The target is a nucleotidyl transferase of the AbiEii/AbiGii toxin family, from Bacillota. Its sequence is: MKVQSIERTLADKIFAICDYYLQDNITRHSRHLYDIYKLLPLVPLDDTFKNLILEVRNIRATSPICPSANPNISISKLLRQIVEKQSYKTDYDTLTIGLLDEKIPYNTAITALLEIIKSNIFE

The site combines helical residues with neighboring loops, and the binder is a 120-residue nanobody that starts as: QVQLQESGGGLVQAGGSLRLSCAASGSGFTVYGFGWYRQAPGKEREQVAGIYKNGIINYADSVKGRFTISRDNDTVYLQMNSLKPEDTAVYYCAAVVTDYSHPYEDTAYWGQGTQVTVSS

This is the structural model for those sequences.
Amino acid sequence: MKVQSIERTLADKIFAICDYYLQDNITRHSRHLYDIYKLLPLVPLDDTFKNLILEVRNIRATSPICPSANPNISISKLLRQIVEKQSYKTDYDTLTIGLLDEKIPYNTAITALLEIIKSNIFE
Amino acid sequence: QVQLQESGGGLVQAGGSLRLSCAASGSGFTVYGFGWYRQAPGKEREQVAGIYKNGIINYADSVKGRFTISRDNDTVYLQMNSLKPEDTAVYYCAAVVTDYSHPYEDTAYWGQGTQVTVSS
């Protein structure tokens, strides 16, 4: 059950947005930013979630398709770079926004990453 | 569809150096990243180094300052200096290729592995 939980879904999307950033494979993936924004209020960023993140990292640490799960890569640092470089903005403004029923602008959606960074839940 | 060919392994004395290489070949592919992994007997496989398309490089703490990963098109290298007996393992290269739009559908290709043995 917990592997398929809303908490696990949030964790998976945070890893995914970092992995696509590492792989310079942004096109069509900025929807994860919107999904993180919608999921974050539903998930307490507490010790239980931190333990889930550690579990996911242990499972995926040797998977080439999830490089951000490697413990030697800082998720917080990748998220800061994504925010500062606006890596997903063009894809979000041109593709993702058109798929949304509620038009959440990029600048609003990106605040979810800032909240995750401030929480230190990944470090 | 994509084949990875490793070379450069062998037997070396402690303090020595080896250079591993891995060439990706095939048709109609894009490599989004390369990694070097190793597995010693009785231990879990671990990532030694990664090089990603956005220019980021990472290393395991145990090899920082001694190993250098680099990439030339579809070939990835691992320069291993100041080798220690603890570095003895089978070394594998891996590449992430094809459409990365769905993390569960992306494909990792693995090389066959090359033995590195560091004697005292």

All structures and binding effects described here are computed rather than measured. Numbering is sequential along each chain, not by an antibody scheme.

Initially, the binder's CDR2 lies against target residues Tyr21 to Asp24, Pro67 and Ile73, while CDR3 and the framework surround target Pro64. Each mutant is compared with its parent, the best design so far.

The first mutant combines Tyr52Lys and Tyr100Phe. In CDR2, Tyr52 rests against target Leu22, Pro67 and Ile73; in CDR3, Tyr100 has no lasting contact. Predicted association is strongly disfavored relative to the parent. No reliable binding mode emerges, plausibly because a charged chain replaces a ring on a hydrophobic patch.

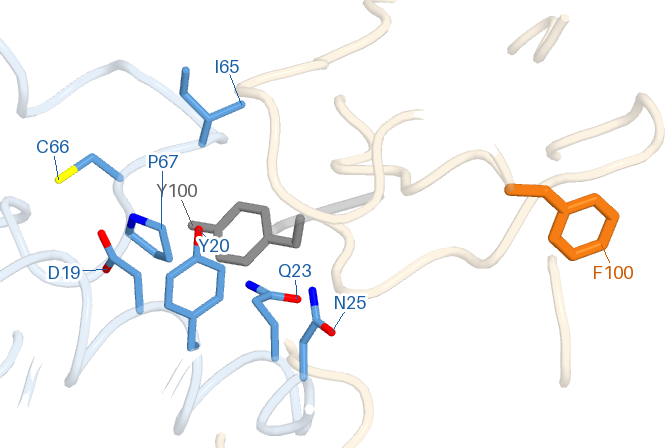
Tyr100Phe is overlaid on the parent's pose near target Tyr20, Gln23 and Ile65, with the old side chain gray, the new orange and the target blue. Only one of the repeated predictions is pictured each time, with dashes for its possible hydrogen bonds; a bond that most other predictions lack is treated as absent in the text.

Tyr52His and Tyr100Glu replace the same two tyrosines, one engaged and one free. The binder likely binds far more loosely. Its placement is uncertain; histidine, though aromatic, may be too small and polar for the patch.

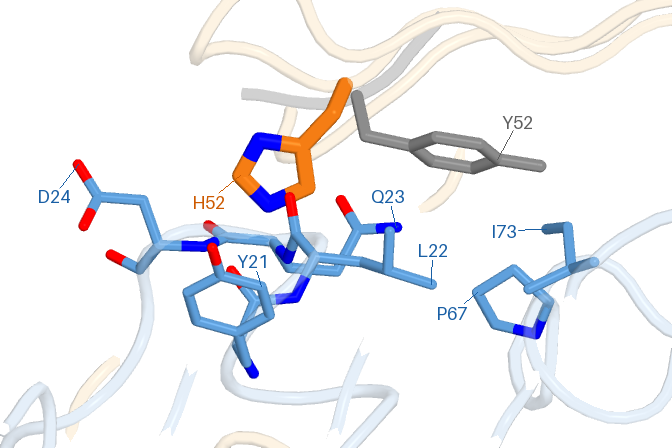
Tyr52His is overlaid on the parent's pose beside target Leu22, Pro67 and Ile73.

Ile56Leu alters a CDR2 contact with target Leu22, while Ser101Tyr enlarges an unengaged CDR3 residue. Together they compromise the predicted affinity. Leu56 still meets target Leu22 and Tyr101 finds no partner, so the contacts leave the loss unexplained.

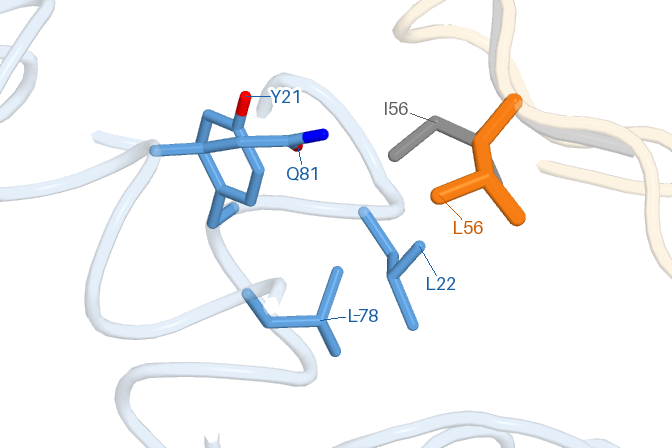
Ile56Leu is shown with target Tyr21, Leu22, Leu78 and Gln81.

Tyr52Pro replaces the aromatic ring lying on target Leu22, Pro67 and Ile73, accompanied by Tyr100Phe at the noncontacting position. Modelled association is heavily disfavored. No dependable pose results; proline probably cannot span the patch and may distort CDR2.

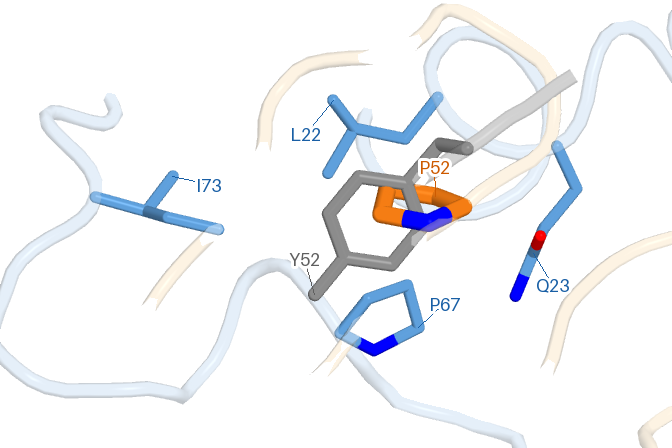
Tyr52Pro appears beside target Leu22, Pro67 and Ile73.

Tyr52Met changes that ring alongside Asn54Lys. In CDR2, Asn54 touches target Tyr21 and Leu22 and hydrogen-bonds to the backbone of each. This mutant likely binds much more loosely. It cannot be placed with confidence, and either flexible side chain could be responsible.

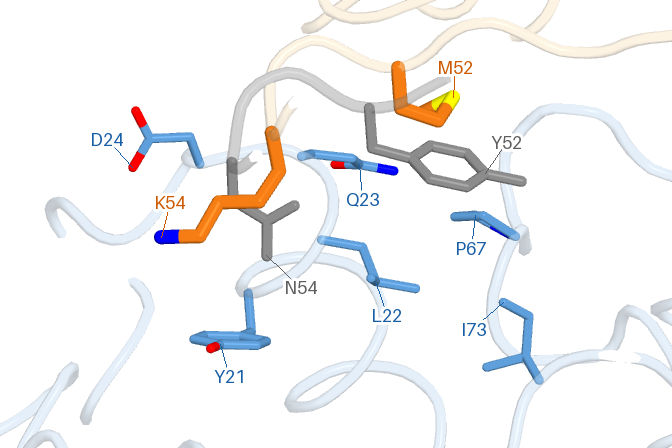
Tyr52Met and Asn54Lys are drawn with target Tyr21, Leu22 and Pro67.

In CDR3, Tyr100Asn changes the free tyrosine and Ala108Pro a residue lying against target Pro64. Predicted affinity is roughly conserved, and the parent stays. Pro108 reaches target Ile65 as well as Pro64, suggesting room for a small nonpolar ring without clear benefit.

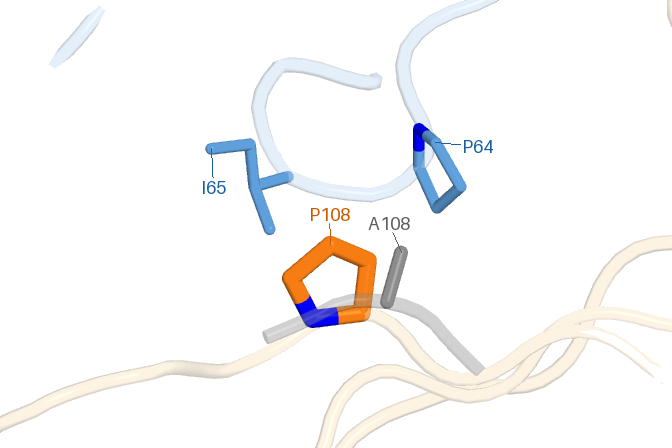
Ala108Pro sits beside target Pro64 and Ile65.

Lys53Val comes with Tyr100Gln, again at the free position. In CDR2, Lys53 leans on target Gln23 and Asp24 and shares a backbone hydrogen bond with target Leu22. Computed association is disfavored. Val53 keeps the packing but loses the bond, while binder Tyr52 leaves target Ile73 and binder Asn54 stops packing against target Tyr21. The branched residue may shift the loop.

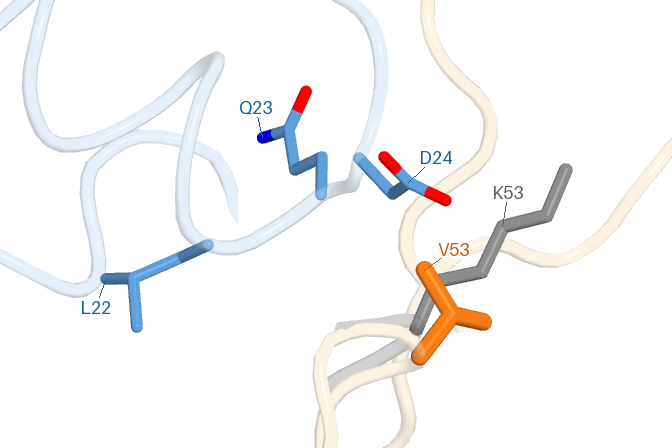
Lys53Val is shown with target Leu22, Gln23 and Asp24.

Gly33Asn adds a side chain at an unengaged CDR1 position, and Asp106Ile changes a CDR3 residue that grazes target Ile65. The binder likely binds much tighter, and both replacements enter the parent. Asn33 hydrogen-bonds to target Gln23 and the backbone of target Pro64, while binder Ile106 and Ala108 pack against target Ile65. New polar bonds and removal of a charge beside a hydrophobic residue could both contribute.

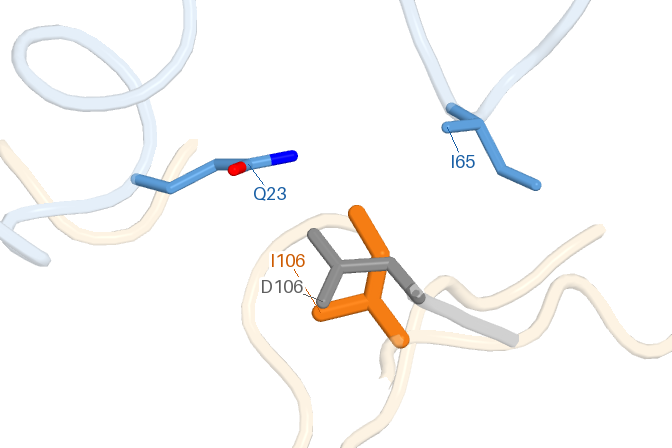
Asp106Ile appears with target Gln23 and Ile65.

Ile56Val and Asn58Gln alter CDR2 contacts with target Leu22 and Ile73, respectively. Expected affinity is compromised relative to the new parent. Both contacts persist, so they offer no clear explanation.

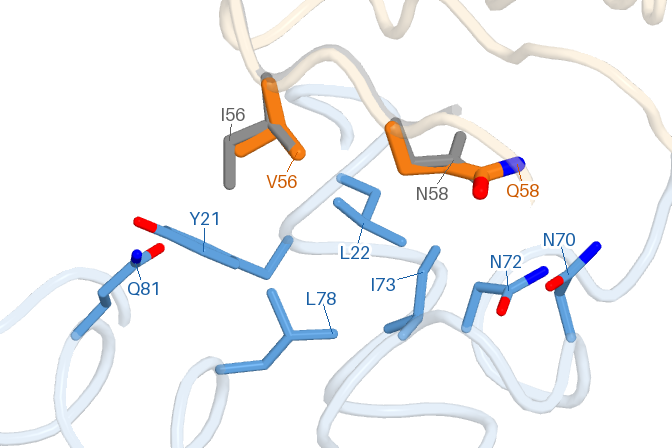
Ile56Val and Asn58Gln are drawn near target Leu22, Asn70 and Ile73.

Asn54Ile replaces the residue bonded to target Tyr21 and Leu22, and Tyr59Ser trims a CDR2 residue that brushes target Asn72. Predicted association is strongly disfavored. Ile54 adds contact with target Asp24 but loses the Tyr21 bond; binder Asn33 loses both its bonds, and binder Ala108 leaves target Ile65. These distant changes suggest that the binder sits differently.

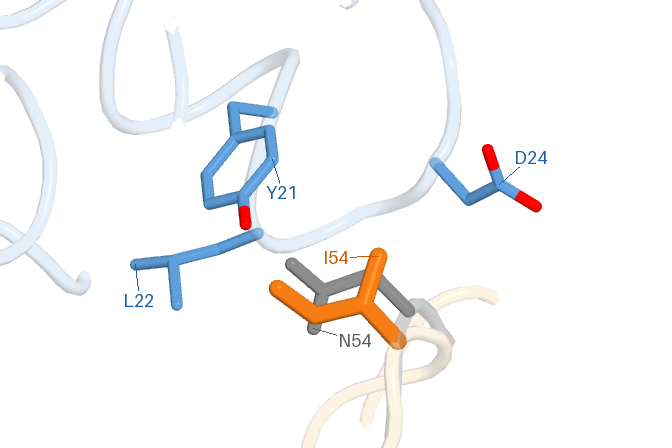
Asn54Ile is shown beside target Tyr21, Leu22 and Asp24.

Asn54Phe changes the same asparagine, while Asn58His changes the neighbor of target Ile73. The binder likely binds far more loosely. Phe54 touches target Tyr21 and Asp24 without either original hydrogen bond. Binder His58, Tyr59 and Asp61 gain contacts with target Asn72, but binder Asn33 loses its bonds and framework Tyr37 leaves target Thr62. The bulkier residues may tilt the nanobody.

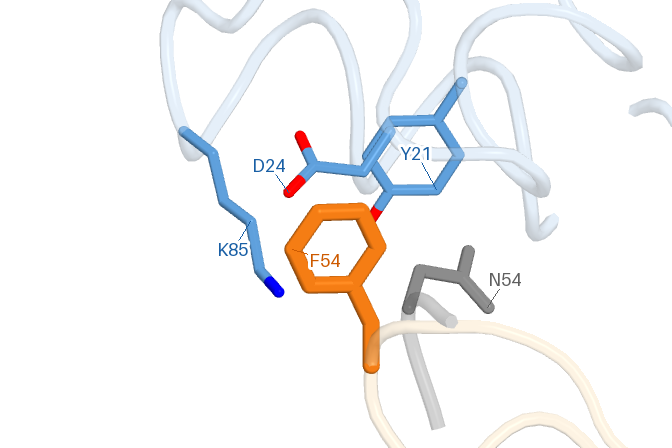
Asn54Phe appears near target Tyr21, Asp24 and Lys85, with the parent overlaid on the new pose.

Tyr52Ser replaces the ring covering the hydrophobic patch, and Tyr104Lys replaces a CDR3 ring resting on target Arg28. Modelled affinity is severely compromised. Ser52 touches target Leu22 and bonds to its backbone, but abandons target Pro67 and Ile73, while Lys104 puts positive charge near the arginine. Lost packing and repulsion are both plausible causes.

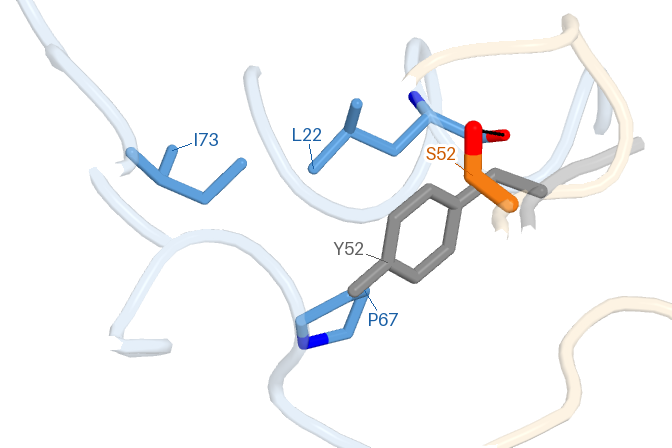
Tyr52Ser is drawn with target Leu22, Pro67 and Ile73.

Tyr32Arg changes a CDR1 contact with target Gln23 and Asn25, and Asn54Pro replaces the partner of target Tyr21 and Leu22. Predicted association is on par with the parent, which is retained. Arg32 still touches target Gln23 and bonds to the backbone of target Asp24. Pro54 disengages and binder Asn33 loses its bonds, but binder Lys53 and Ile56 reach target Tyr21, so gains may offset losses.

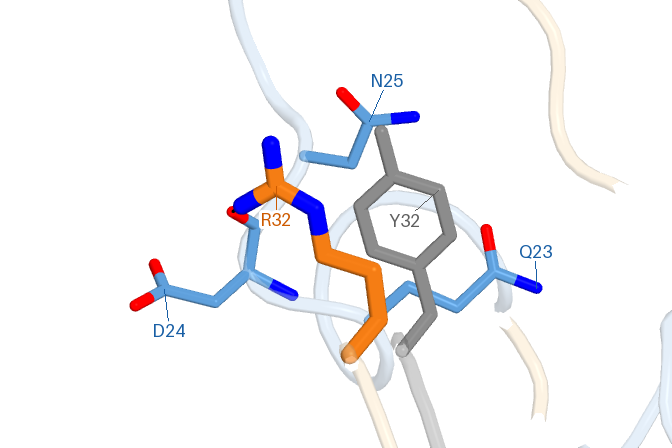
Tyr32Arg sits beside target Gln23, Asp24 and Asn25.

Asn33Glu replaces the residue bonded to target Gln23 and Pro64, while Val96Leu enlarges a CDR3 contact with target Pro64 and Ile65. The mutant likely binds much more loosely. No trustworthy pose is found. Glutamate's side chain cannot donate a bond to a backbone carbonyl, and leucine may crowd the target loop.

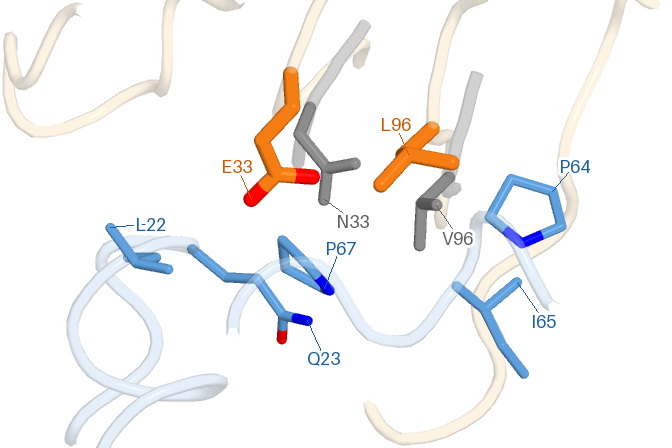
Asn33Glu and Val96Leu are shown with target Gln23, Pro64 and Ile65.

Asn54Val changes the contact with target Tyr21 and Leu22, and Ile106Ser the one with target Ile65. Predicted affinity is improved, and both are carried forward. Val54 gives up the bond to target Tyr21 but keeps the packing and the Leu22 backbone bond. Ser106 hydrogen-bonds to target Gln23, which binder Asn33 now only packs against, having lost both its bonds. Binder Tyr104 gains a backbone bond to target Asn25 and contact with Thr27. A compact CDR2 residue and better-anchored CDR3 may together explain the gain.

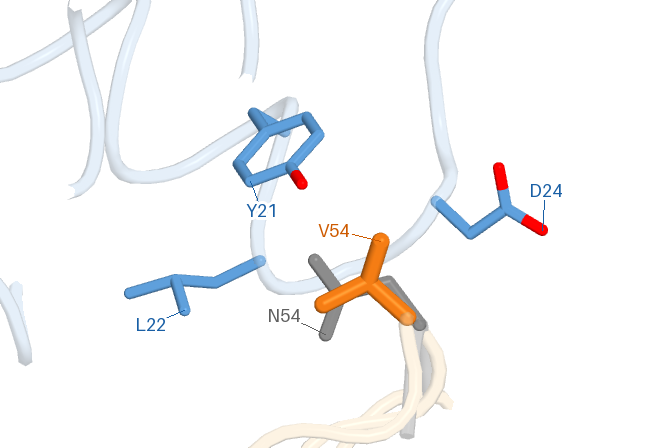
Asn54Val appears beside target Tyr21, Leu22 and Asp24.

Tyr52Phe takes the hydroxyl off the ring covering target Leu22, Pro67 and Ile73, and Ala94Gly trims a CDR3 residue touching target Pro64. Computed association is strongly disfavored relative to the new parent. The pose is unresolved; the missing hydroxyl, the missing methyl or glycine's flexibility could each matter.

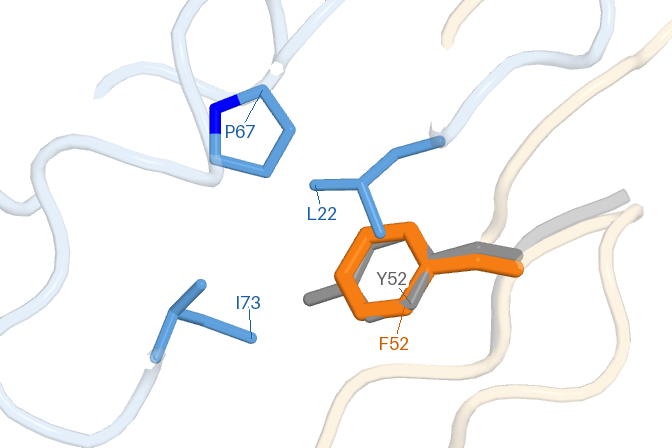
Tyr52Phe is drawn with target Leu22, Pro67 and Ile73.

Thr98Val and Thr107Ser alter CDR3, where Thr98 has no stable contact and Thr107 skims target Ile65. The binder likely binds far more loosely. Neither position changes its contacts, yet binder Val54 and Tyr104 lose their backbone bonds to target Leu22 and Asn25. One or both threonines may support the loop's shape.

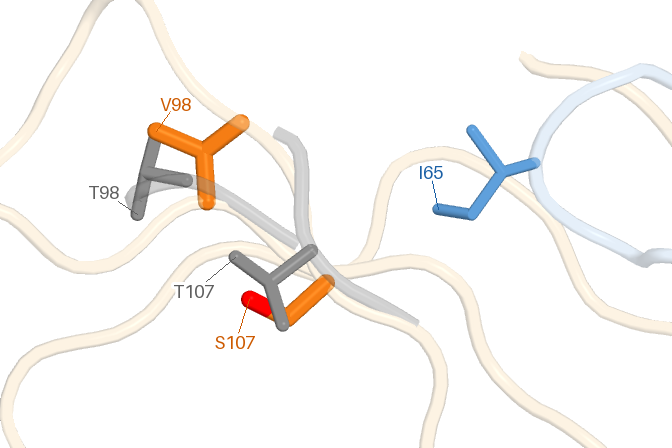
Thr98Val and Thr107Ser are shown with target Ile65.

The best design carries Gly33Asn, Asn54Val and Asp106Ser, and is predicted to bind far better than the start, with a confidently modelled interface: QVQLQESGGGLVQAGGSLRLSCAASGSGFTVYNFGWYRQAPGKEREQVAGIYKVGIINYADSVKGRFTISRDNDTVYLQMNSLKPEDTAVYYCAAVVTDYSHPYESTAYWGQGTQVTVSS

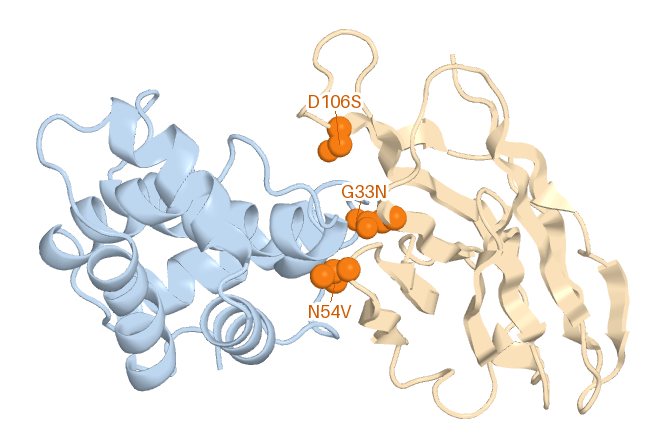
The final complex shows the target pale blue, the binder pale orange and the changed side chains as orange spheres.

The predictions favor a binder that covers target Leu22, Pro67 and Ile73 with Tyr52, flanked by Ile56 and Asn58. Every mutant lacking Tyr52 fares much worse, though each carries a second replacement. Binder Lys53 and a compact residue such as Val54 supply backbone bonds to target Leu22, while binder Tyr37, Ala94, Val96, Ala108 and Trp110 enclose target Pro64. Small neutral polar residues, binder Asn33 and Ser106, suit target Gln23, and binder Tyr104 suits target Arg28. Within the limits of paired replacements, the predictions argue against large side chains at binder position 54, negative charge at 33, positive charge at 104, and changing Thr98 and Thr107 together.